# Editing a minibinder against a Sphingomonas PilZ domain

The target is a PilZ domain-containing protein from Sphingomonas.

Target sequence: MKTYRRLASDISHDLLDRRNCTRRAISLPVTIVTGFGDTHAAIVQNVSSRGFNIQSEYGVTIGRFLSLDIPGLAQYPGWVAWSYLGGFGLEVANPIPEQVIEHIVAMAVRYAA

Starting binder: SYADRFRAKLEKLFPGEPKAVEERADSGRAFFDHFEVDLSGEEPAEDEDEESRNTPELIERMMQIAINAFRAMLKILNQ

Predicted complex (target, then binder):
């Protein structure tokens, strides 16, 4: 669908926050936190200004509001924007600045060491 | 509204960051407005897990979590 690609490239508010749209592939263990505080293990597979792609066996429903606990940083509230077998996309409430993305990437590198 | 409360809290907590607060409050409006609409549409999901339902208590938690995440992001940006 050309409309999706055009809309994604036309969301210029992301462009105002950075010069390079970066999707950083990582492998960072995190925790999904639900409404009553239940936790589920997960792995961030990539991060961008819009949020995270998550690998998890936890079944989600599109539109559900969750938070993602990144140890050593913060919890990020968001909602399930799309889902697939074995994972989902979490769109965060506030765009993530590039400098914070770099911080998250550095965390993932240190964890793997 | 929850979006207005979020903006007011950000303005009170971060008076030295007026541009960042305005941008965050604007982007947060969509999130809290979406949450508020979802809450008012009381159709129970047939396979819904009660612990993951959107509730007024969840909105309050999400607002505090969003403030904490914003504070953490500002610390990184100001390093």
């Amino acid at each position: 669908m050309k409309t999706y690609r055009r809309l994604a490239s036309d969301i210029s508010h992301d462009l105002l926050d950075r010069r390079n749209c970066t999707r950083r592939a990582i492998s960072l263990p995190v925790t999904i936190v639900t409404g009553f505080g239940d936790t589920h293990a997960a792995i961030v597979q990539n991060v961008s200004s819009r949020g995270f792609n998550i690998q998890s066996e936890y079944g989600v429903t599109i539109g559900r509001f969750l938070s993602l606990d990144i140890p050593g940083l913060a919890q990020y509230p968001g909602w399930v924007a799309w889902s697939y077998l074995g994972g989902f996309g979490l769109e965060v409430a506030n765009p993530i600045p590039e400098q914070v993305i770099e911080h998250i990437v550095a965390m993932a590198v240190r964890y793997a060491a | 509204s929850y979006a207005d409360r979020f903006r007011a809290k950000l303005e009170k907590l971060f008076p030295g960051e007026p541009k960042a607060v305005e941008e965050r409050a604007d982007s947060g409006r969509a999130f809290f407005d979406h949450f508020e609409v979802d809450l008012s549409g009381e159709e129970p999901a047939e396979d819904e897990d009660e612990e993951s339902r959107n509730t007024p208590e969840l909105i309050e938690r999400m607002m505090q979590i969003a403030i904490n995440a914003f504070r953490a992001m500002l610390k990184i940006l100001n390093q």

All structures and binding effects described here are computed, and none has been measured.

## Design 1: S27M

With S27M, in the binder's second helix, the modelled interaction gets weaker. S27 only grazes target A93, N94 and P95, and the variant cannot be placed reliably on the target. A long methionine may not fit beside this loop, and the parent sequence keeps serine.

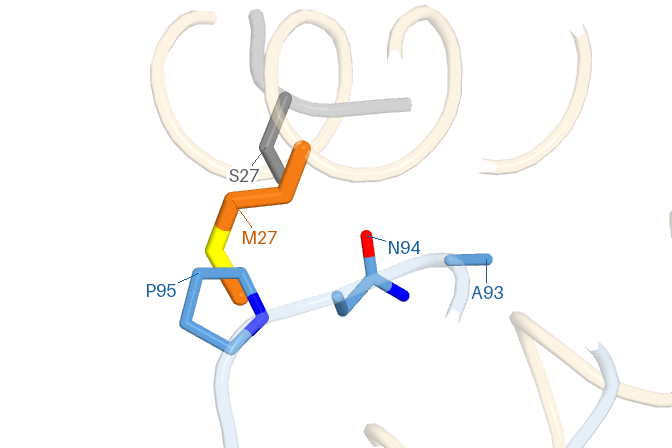
S27M is overlaid on the parent pose near target A93, N94 and P95, with the old side chain gray, the new one orange and target residues blue. Here and below, any dashes link polar atoms that lie close in one sampled model; the description keeps to bonds found in a majority of the models.

## Design 2: R24E

The helix 2 edit R24E is inferior by the score. R24 rests against target N94, whereas the glutamate variant has no dependable binding mode. Shortening the side chain and reversing its charge may both disturb this contact, so arginine stays.

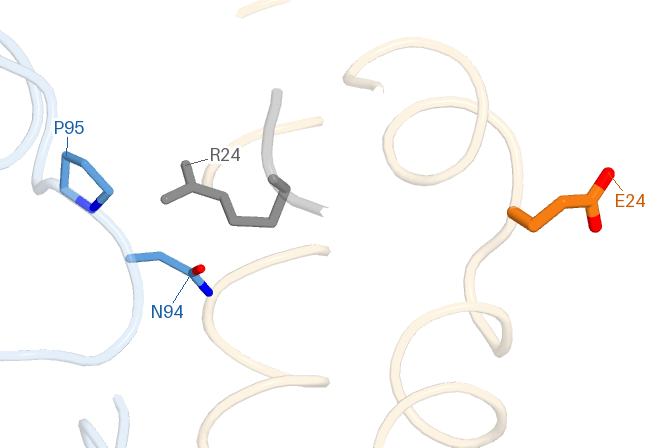
R24E is overlaid on the parent pose beside target N94 and P95.

## Design 3: F31S

F31S, also in helix 2, weakens the modelled interaction. The parent's ring lies against target F65, P77, G78, W79 and A93, a largely nonpolar patch. Serine is probably too small and polar to cover it, and the variant's placement is uncertain. F31 is retained.

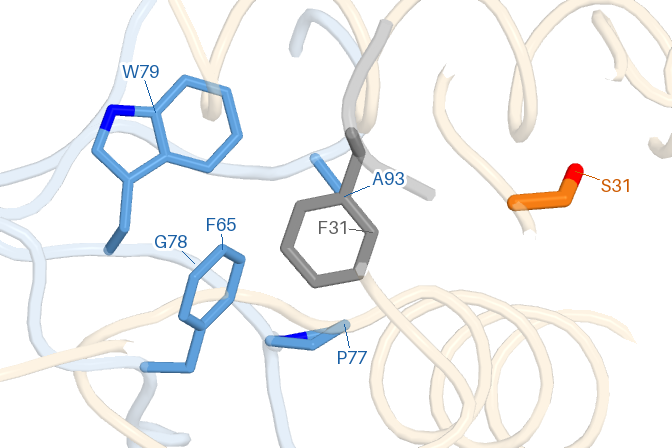
F31S is overlaid on the parent pose among target F65, P77, G78, W79 and A93.

## Design 4: E51Y and L77M

Together, E51Y in a loop and L77M in helix 3 leave the score about level. E51 touches target F36, shares a backbone hydrogen bond with it and sits near the like charge of target D38. Y51 removes that charge and contacts target F36 and R64, but lacks the bond. M77 keeps leucine's contact with target P97 while losing Q99. Gains and losses may cancel, and neither edit is kept.

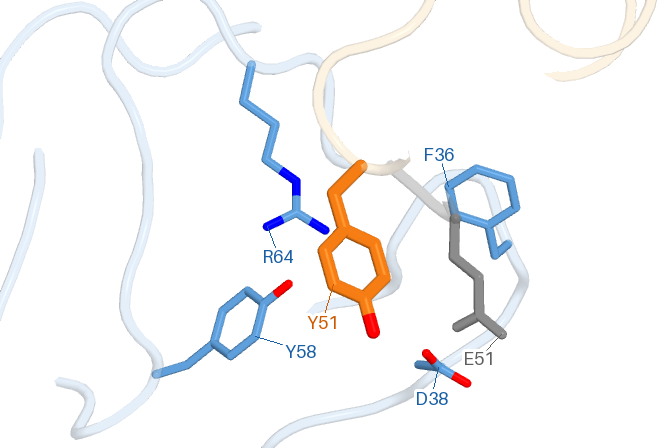
E51Y is shown near target F36, D38, Y58 and R64, with the parent overlaid on the new pose.

## Design 5: F31Y

By the score, F31Y is inferior to the parent sequence. Tyrosine adds just a hydroxyl to the ring that meets the patch around target P77 and W79, yet no convincing complex emerges. The site may lack room or a partner for that polar group, so phenylalanine remains.

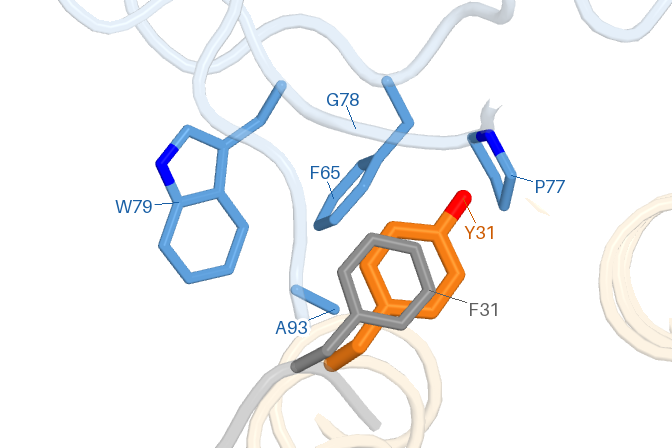
F31Y is shown with target F65, P77, G78, W79 and A93.

## Design 6: A66V

The modelled interaction weakens with A66V in helix 3. A66 lightly brushes target P77 and N94, and the valine variant finds no reliable pose. Its branched side chain could crowd the interface or suit the helix less well. The edit is dropped.

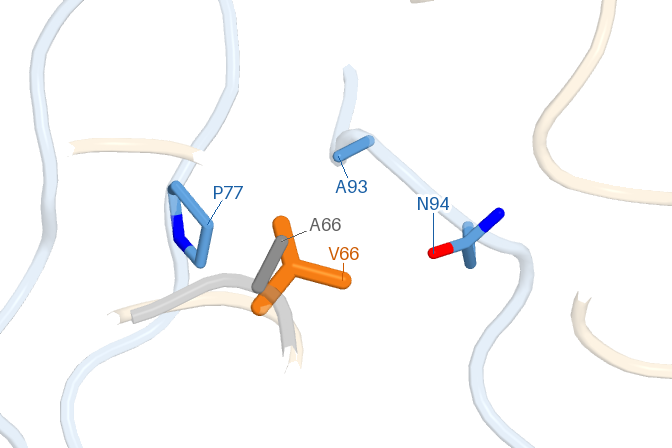
A66V appears beside target P77, A93 and N94.

## Design 7: A72Y

A72Y, further along helix 3, is inferior by the score. Alanine makes only marginal contact with target L73 and A74, and with tyrosine the binder's position becomes uncertain. A light contact need not mean there is room for a ring. A72 stays.

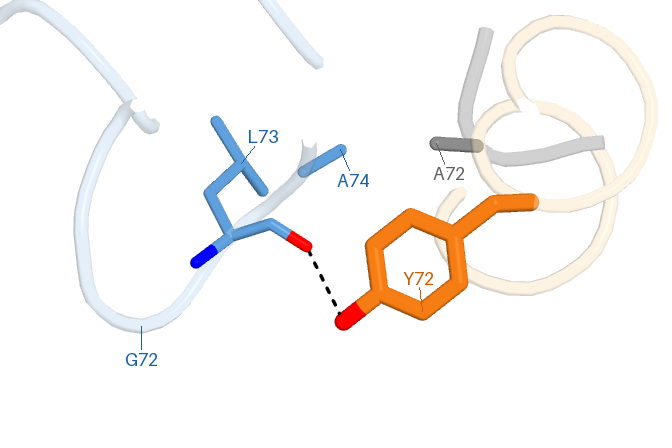
A72Y appears beside target G72, L73 and A74.

## Design 8: I76T

I76T, near the end of helix 3, leaves the modelled interaction about as strong as before. Threonine preserves contacts with target V100 and H103 but loses Q99, while binder R24 gains a backbone hydrogen bond to target N94. The position seems to tolerate a smaller, more polar residue, but the parent sequence is unchanged.

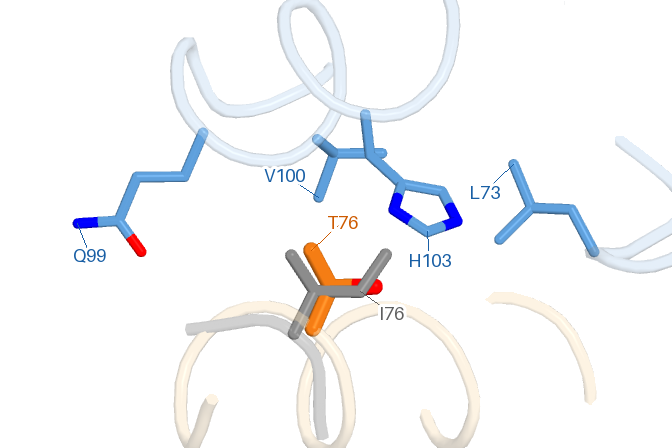
I76T is shown with target L73, Q99, V100 and H103.

## Design 9: D38R

D38R, in binder helix 2, is superior by the score. The aspartate has no steady target contact, whereas arginine reaches target G63 and F65. Its longer side chain probably extends the interface by lying along the aromatic ring. This design becomes the parent sequence.

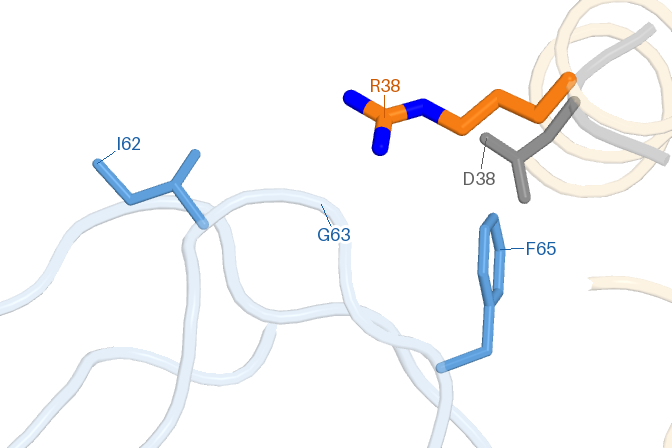
D38R appears beside target I62, G63 and F65.

## Design 10: F31S and E51V

Combining F31S with E51V makes the modelled interaction far weaker. In the parent, F31 covers the patch around target P77 and E51 touches target F36; the variant has no trustworthy pose. Losing the ring is a plausible cause, given design 3, but the contribution of E51V is not isolated. Both edits are discarded.

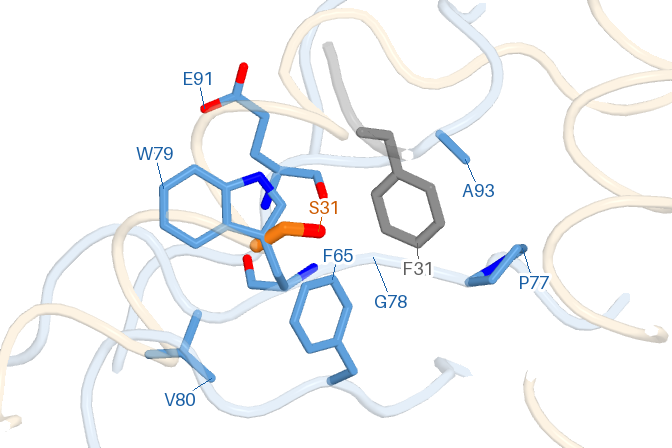
F31S is overlaid on the parent pose among target residues including F65, P77, W79 and A93.

## Design 11: F35N and I65F

The design carrying F35N in helix 2 and I65F in helix 3 is far inferior by the score. F35 ordinarily meets target F65, and I65 meets target Q75 and P77, but the variant cannot be placed with confidence. Lost nonpolar packing, crowding by the new ring, or both could be responsible. Neither edit is kept.

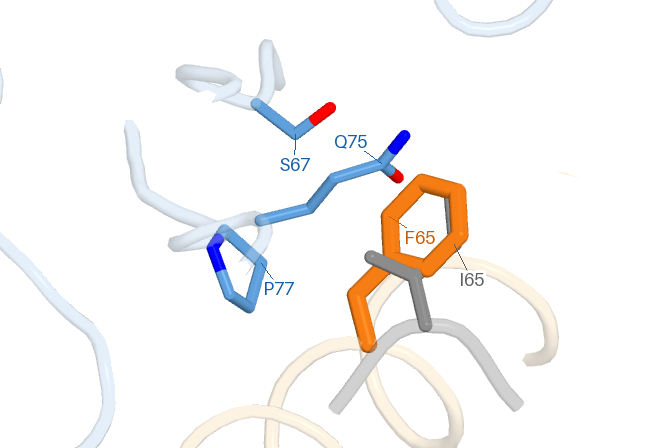
Binder I65F is shown with target S67, Q75 and P77.

## Design 12: H34R

H34R, in helix 2, makes the modelled interaction far stronger. Arginine contacts target F65 and W79, as histidine does, and binder I65 gains a contact with target S67. A flat, positively charged guanidinium group may suit those aromatic rings better, although the contacts alone do not explain so large a gain. H34R joins D38R in the parent sequence.

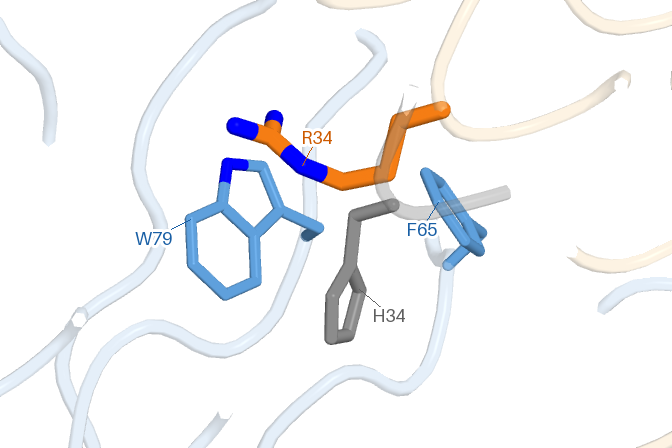
H34R appears beside target F65 and W79.

## Design 13: G16D

The loop edit G16D leaves the score essentially unchanged. Neither glycine nor aspartate makes a lasting target contact here, which probably accounts for the result. The edit is not carried forward.

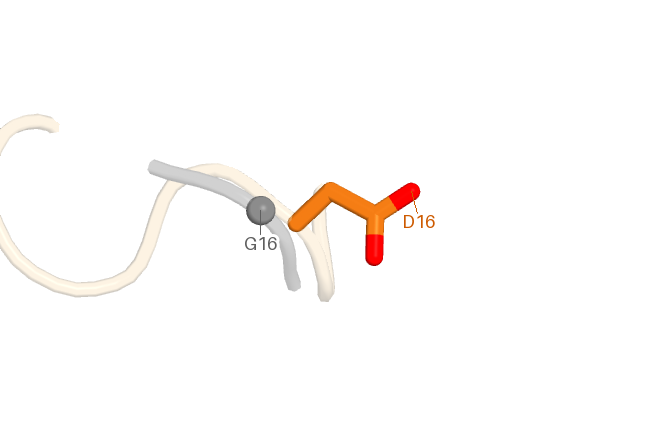
G16D is shown with no target residue near enough to draw.

## Design 14: S52G and I65E

With S52G and I65E, the modelled interaction holds roughly steady. Binder loop position 52 skims target R64 either way. E65 retains contact with target Q75 and P77 and replaces packing against target S67 with a hydrogen bond.

Elsewhere, binder R61 gains hydrogen bonds to target S67 and the T34 backbone, and binder R24 reaches target P97. However, binder R24 and S27 lose hydrogen bonds to target N94. These exchanges may balance, and the parent sequence stands.

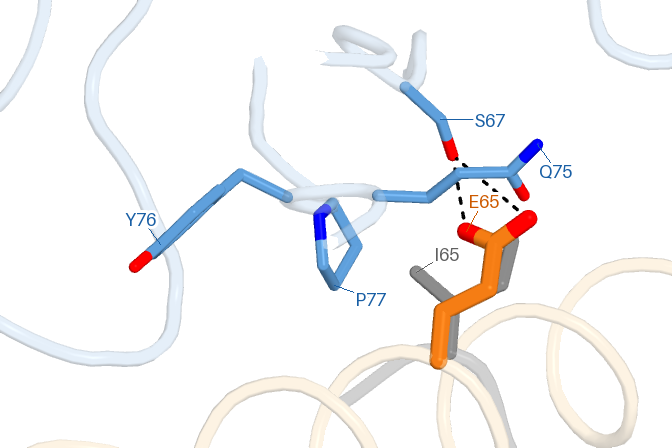
I65E is shown with target S67, Q75, Y76 and P77.

## Design 15: F35I

F35I is far inferior by the score. Both residues contact target F65. Binder R24 trades a hydrogen bond to the target P95 backbone for one to N94, binder S27 loses contact with target P95, and binder A72 gains target L73. These shifts do not clearly explain the drop. Isoleucine branches close to the backbone and may fit the ring or the helix poorly, and it is not kept.

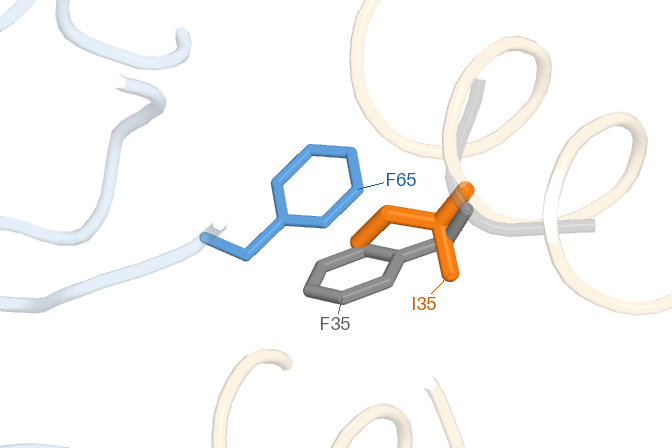
F35I appears beside target F65.

## Design 16: F31T

The modelled interaction becomes far weaker with F31T. In this parent, F31 contacts target F65, P77, G78 and A93, while the threonine variant has no reliable placement. Taken with serine and tyrosine, this suggests that the patch needs both bulk and a wholly nonpolar side chain. F31 stays.

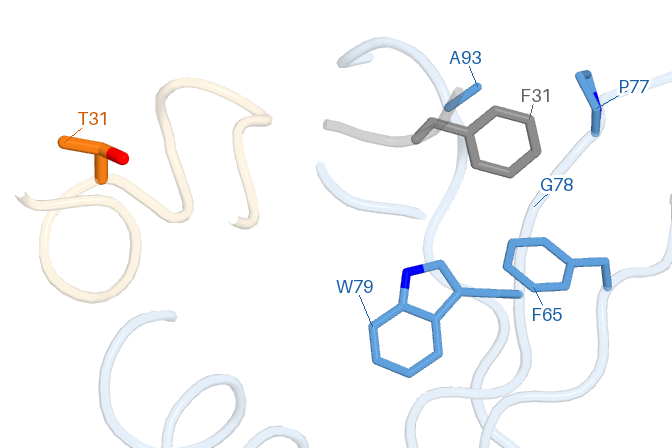
F31T is overlaid on the parent pose among target F65, P77, G78, W79 and A93.

## Design 17: F35M

By the score, F35M is superior to the parent sequence. Methionine maintains the contact with target F65, and binder E51 gains one with target R64. Binder R24 switches its hydrogen bond from target P95 to N94, but it does so with F35I too, making that an unlikely explanation. A flexible, unbranched chain may fit against target F65 better than phenylalanine or isoleucine. F35M is carried forward.

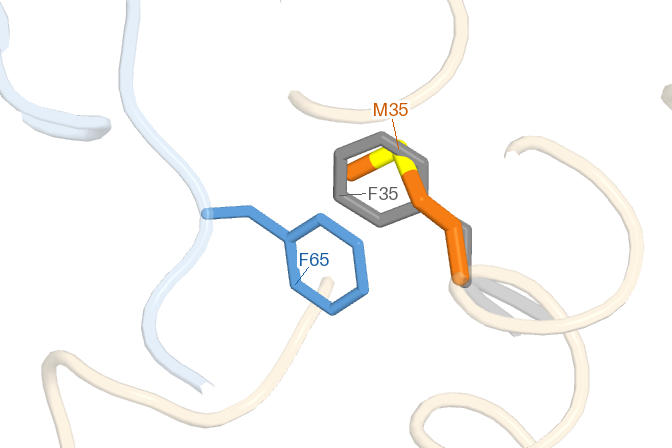
F35M appears beside target F65.

## Design 18: V37R and M73H

Pairing V37R in helix 2 with M73H in helix 3 strengthens the modelled interaction. Binder position 37 has no steady target contact before or after. M73 touches target P97 and V100; H73 keeps V100, gives up P97, and both contacts and hydrogen-bonds to target Y76. Binder R38 gains contact with target F65, while binder I65 and A69 lose target S67 and Y76, respectively.

Histidine's polar ring plausibly suits the tyrosine, but neither edit is tested alone, so the gain belongs to the pair. Both are kept.

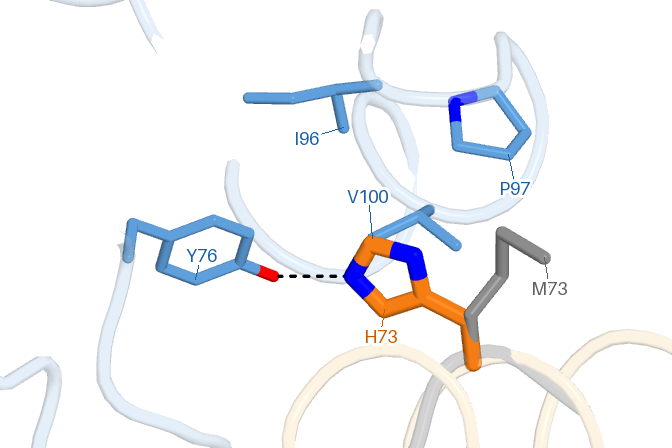
M73H is shown with target Y76, I96, P97 and V100.

## What the target wants from a binder

Design 18 is the best of the series and far superior to the start by the score. It carries H34R, F35M, V37R, D38R and M73H, and its interface is predicted with confidence.

Final binder: SYADRFRAKLEKLFPGEPKAVEERADSGRAFFDRMERRLSGEEPAEDEDEESRNTPELIERMMQIAINAFRAHLKILNQ

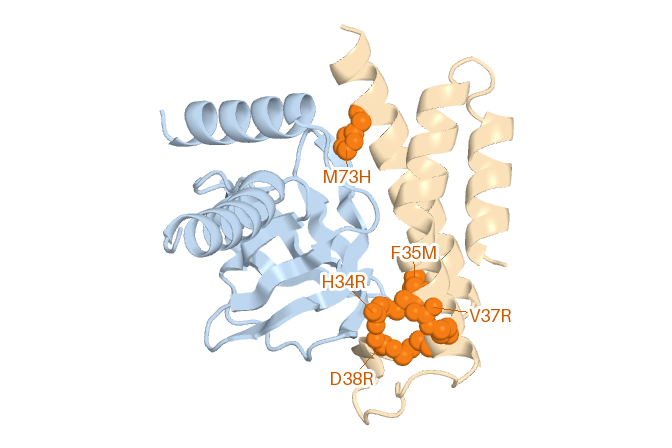
The final complex shows the target in pale blue and the binder in pale orange, with side chains that differ from the start as orange spheres.

The predictions favor a binder whose second helix covers the surface around target F65, P77 and W79. Phenylalanine is preferred at binder position 31, flexible nonpolar methionine at 35, and arginine at 34 and 38. All four contact target F65 in the final model, where R38 also hydrogen-bonds to the target G63 backbone. Binder R24 and the small S27 supply hydrogen bonds to target N94.

In helix 3, nonpolar binder M62 and I65 lie against target P77, and H73, favored together with R37, bonds to target Y76. The binder's acidic loop residues D49 and E51 form salt bridges with target R64. Some polarity appears tolerable at binder position 76 and, alongside S52G, at 65.

The predictions argue against serine, threonine or tyrosine at binder position 31, isoleucine at 35 and glutamate at 24. They also disfavor the larger residues tried at 27, 66 and 72, where small side chains appear to let the helices sit close to the target.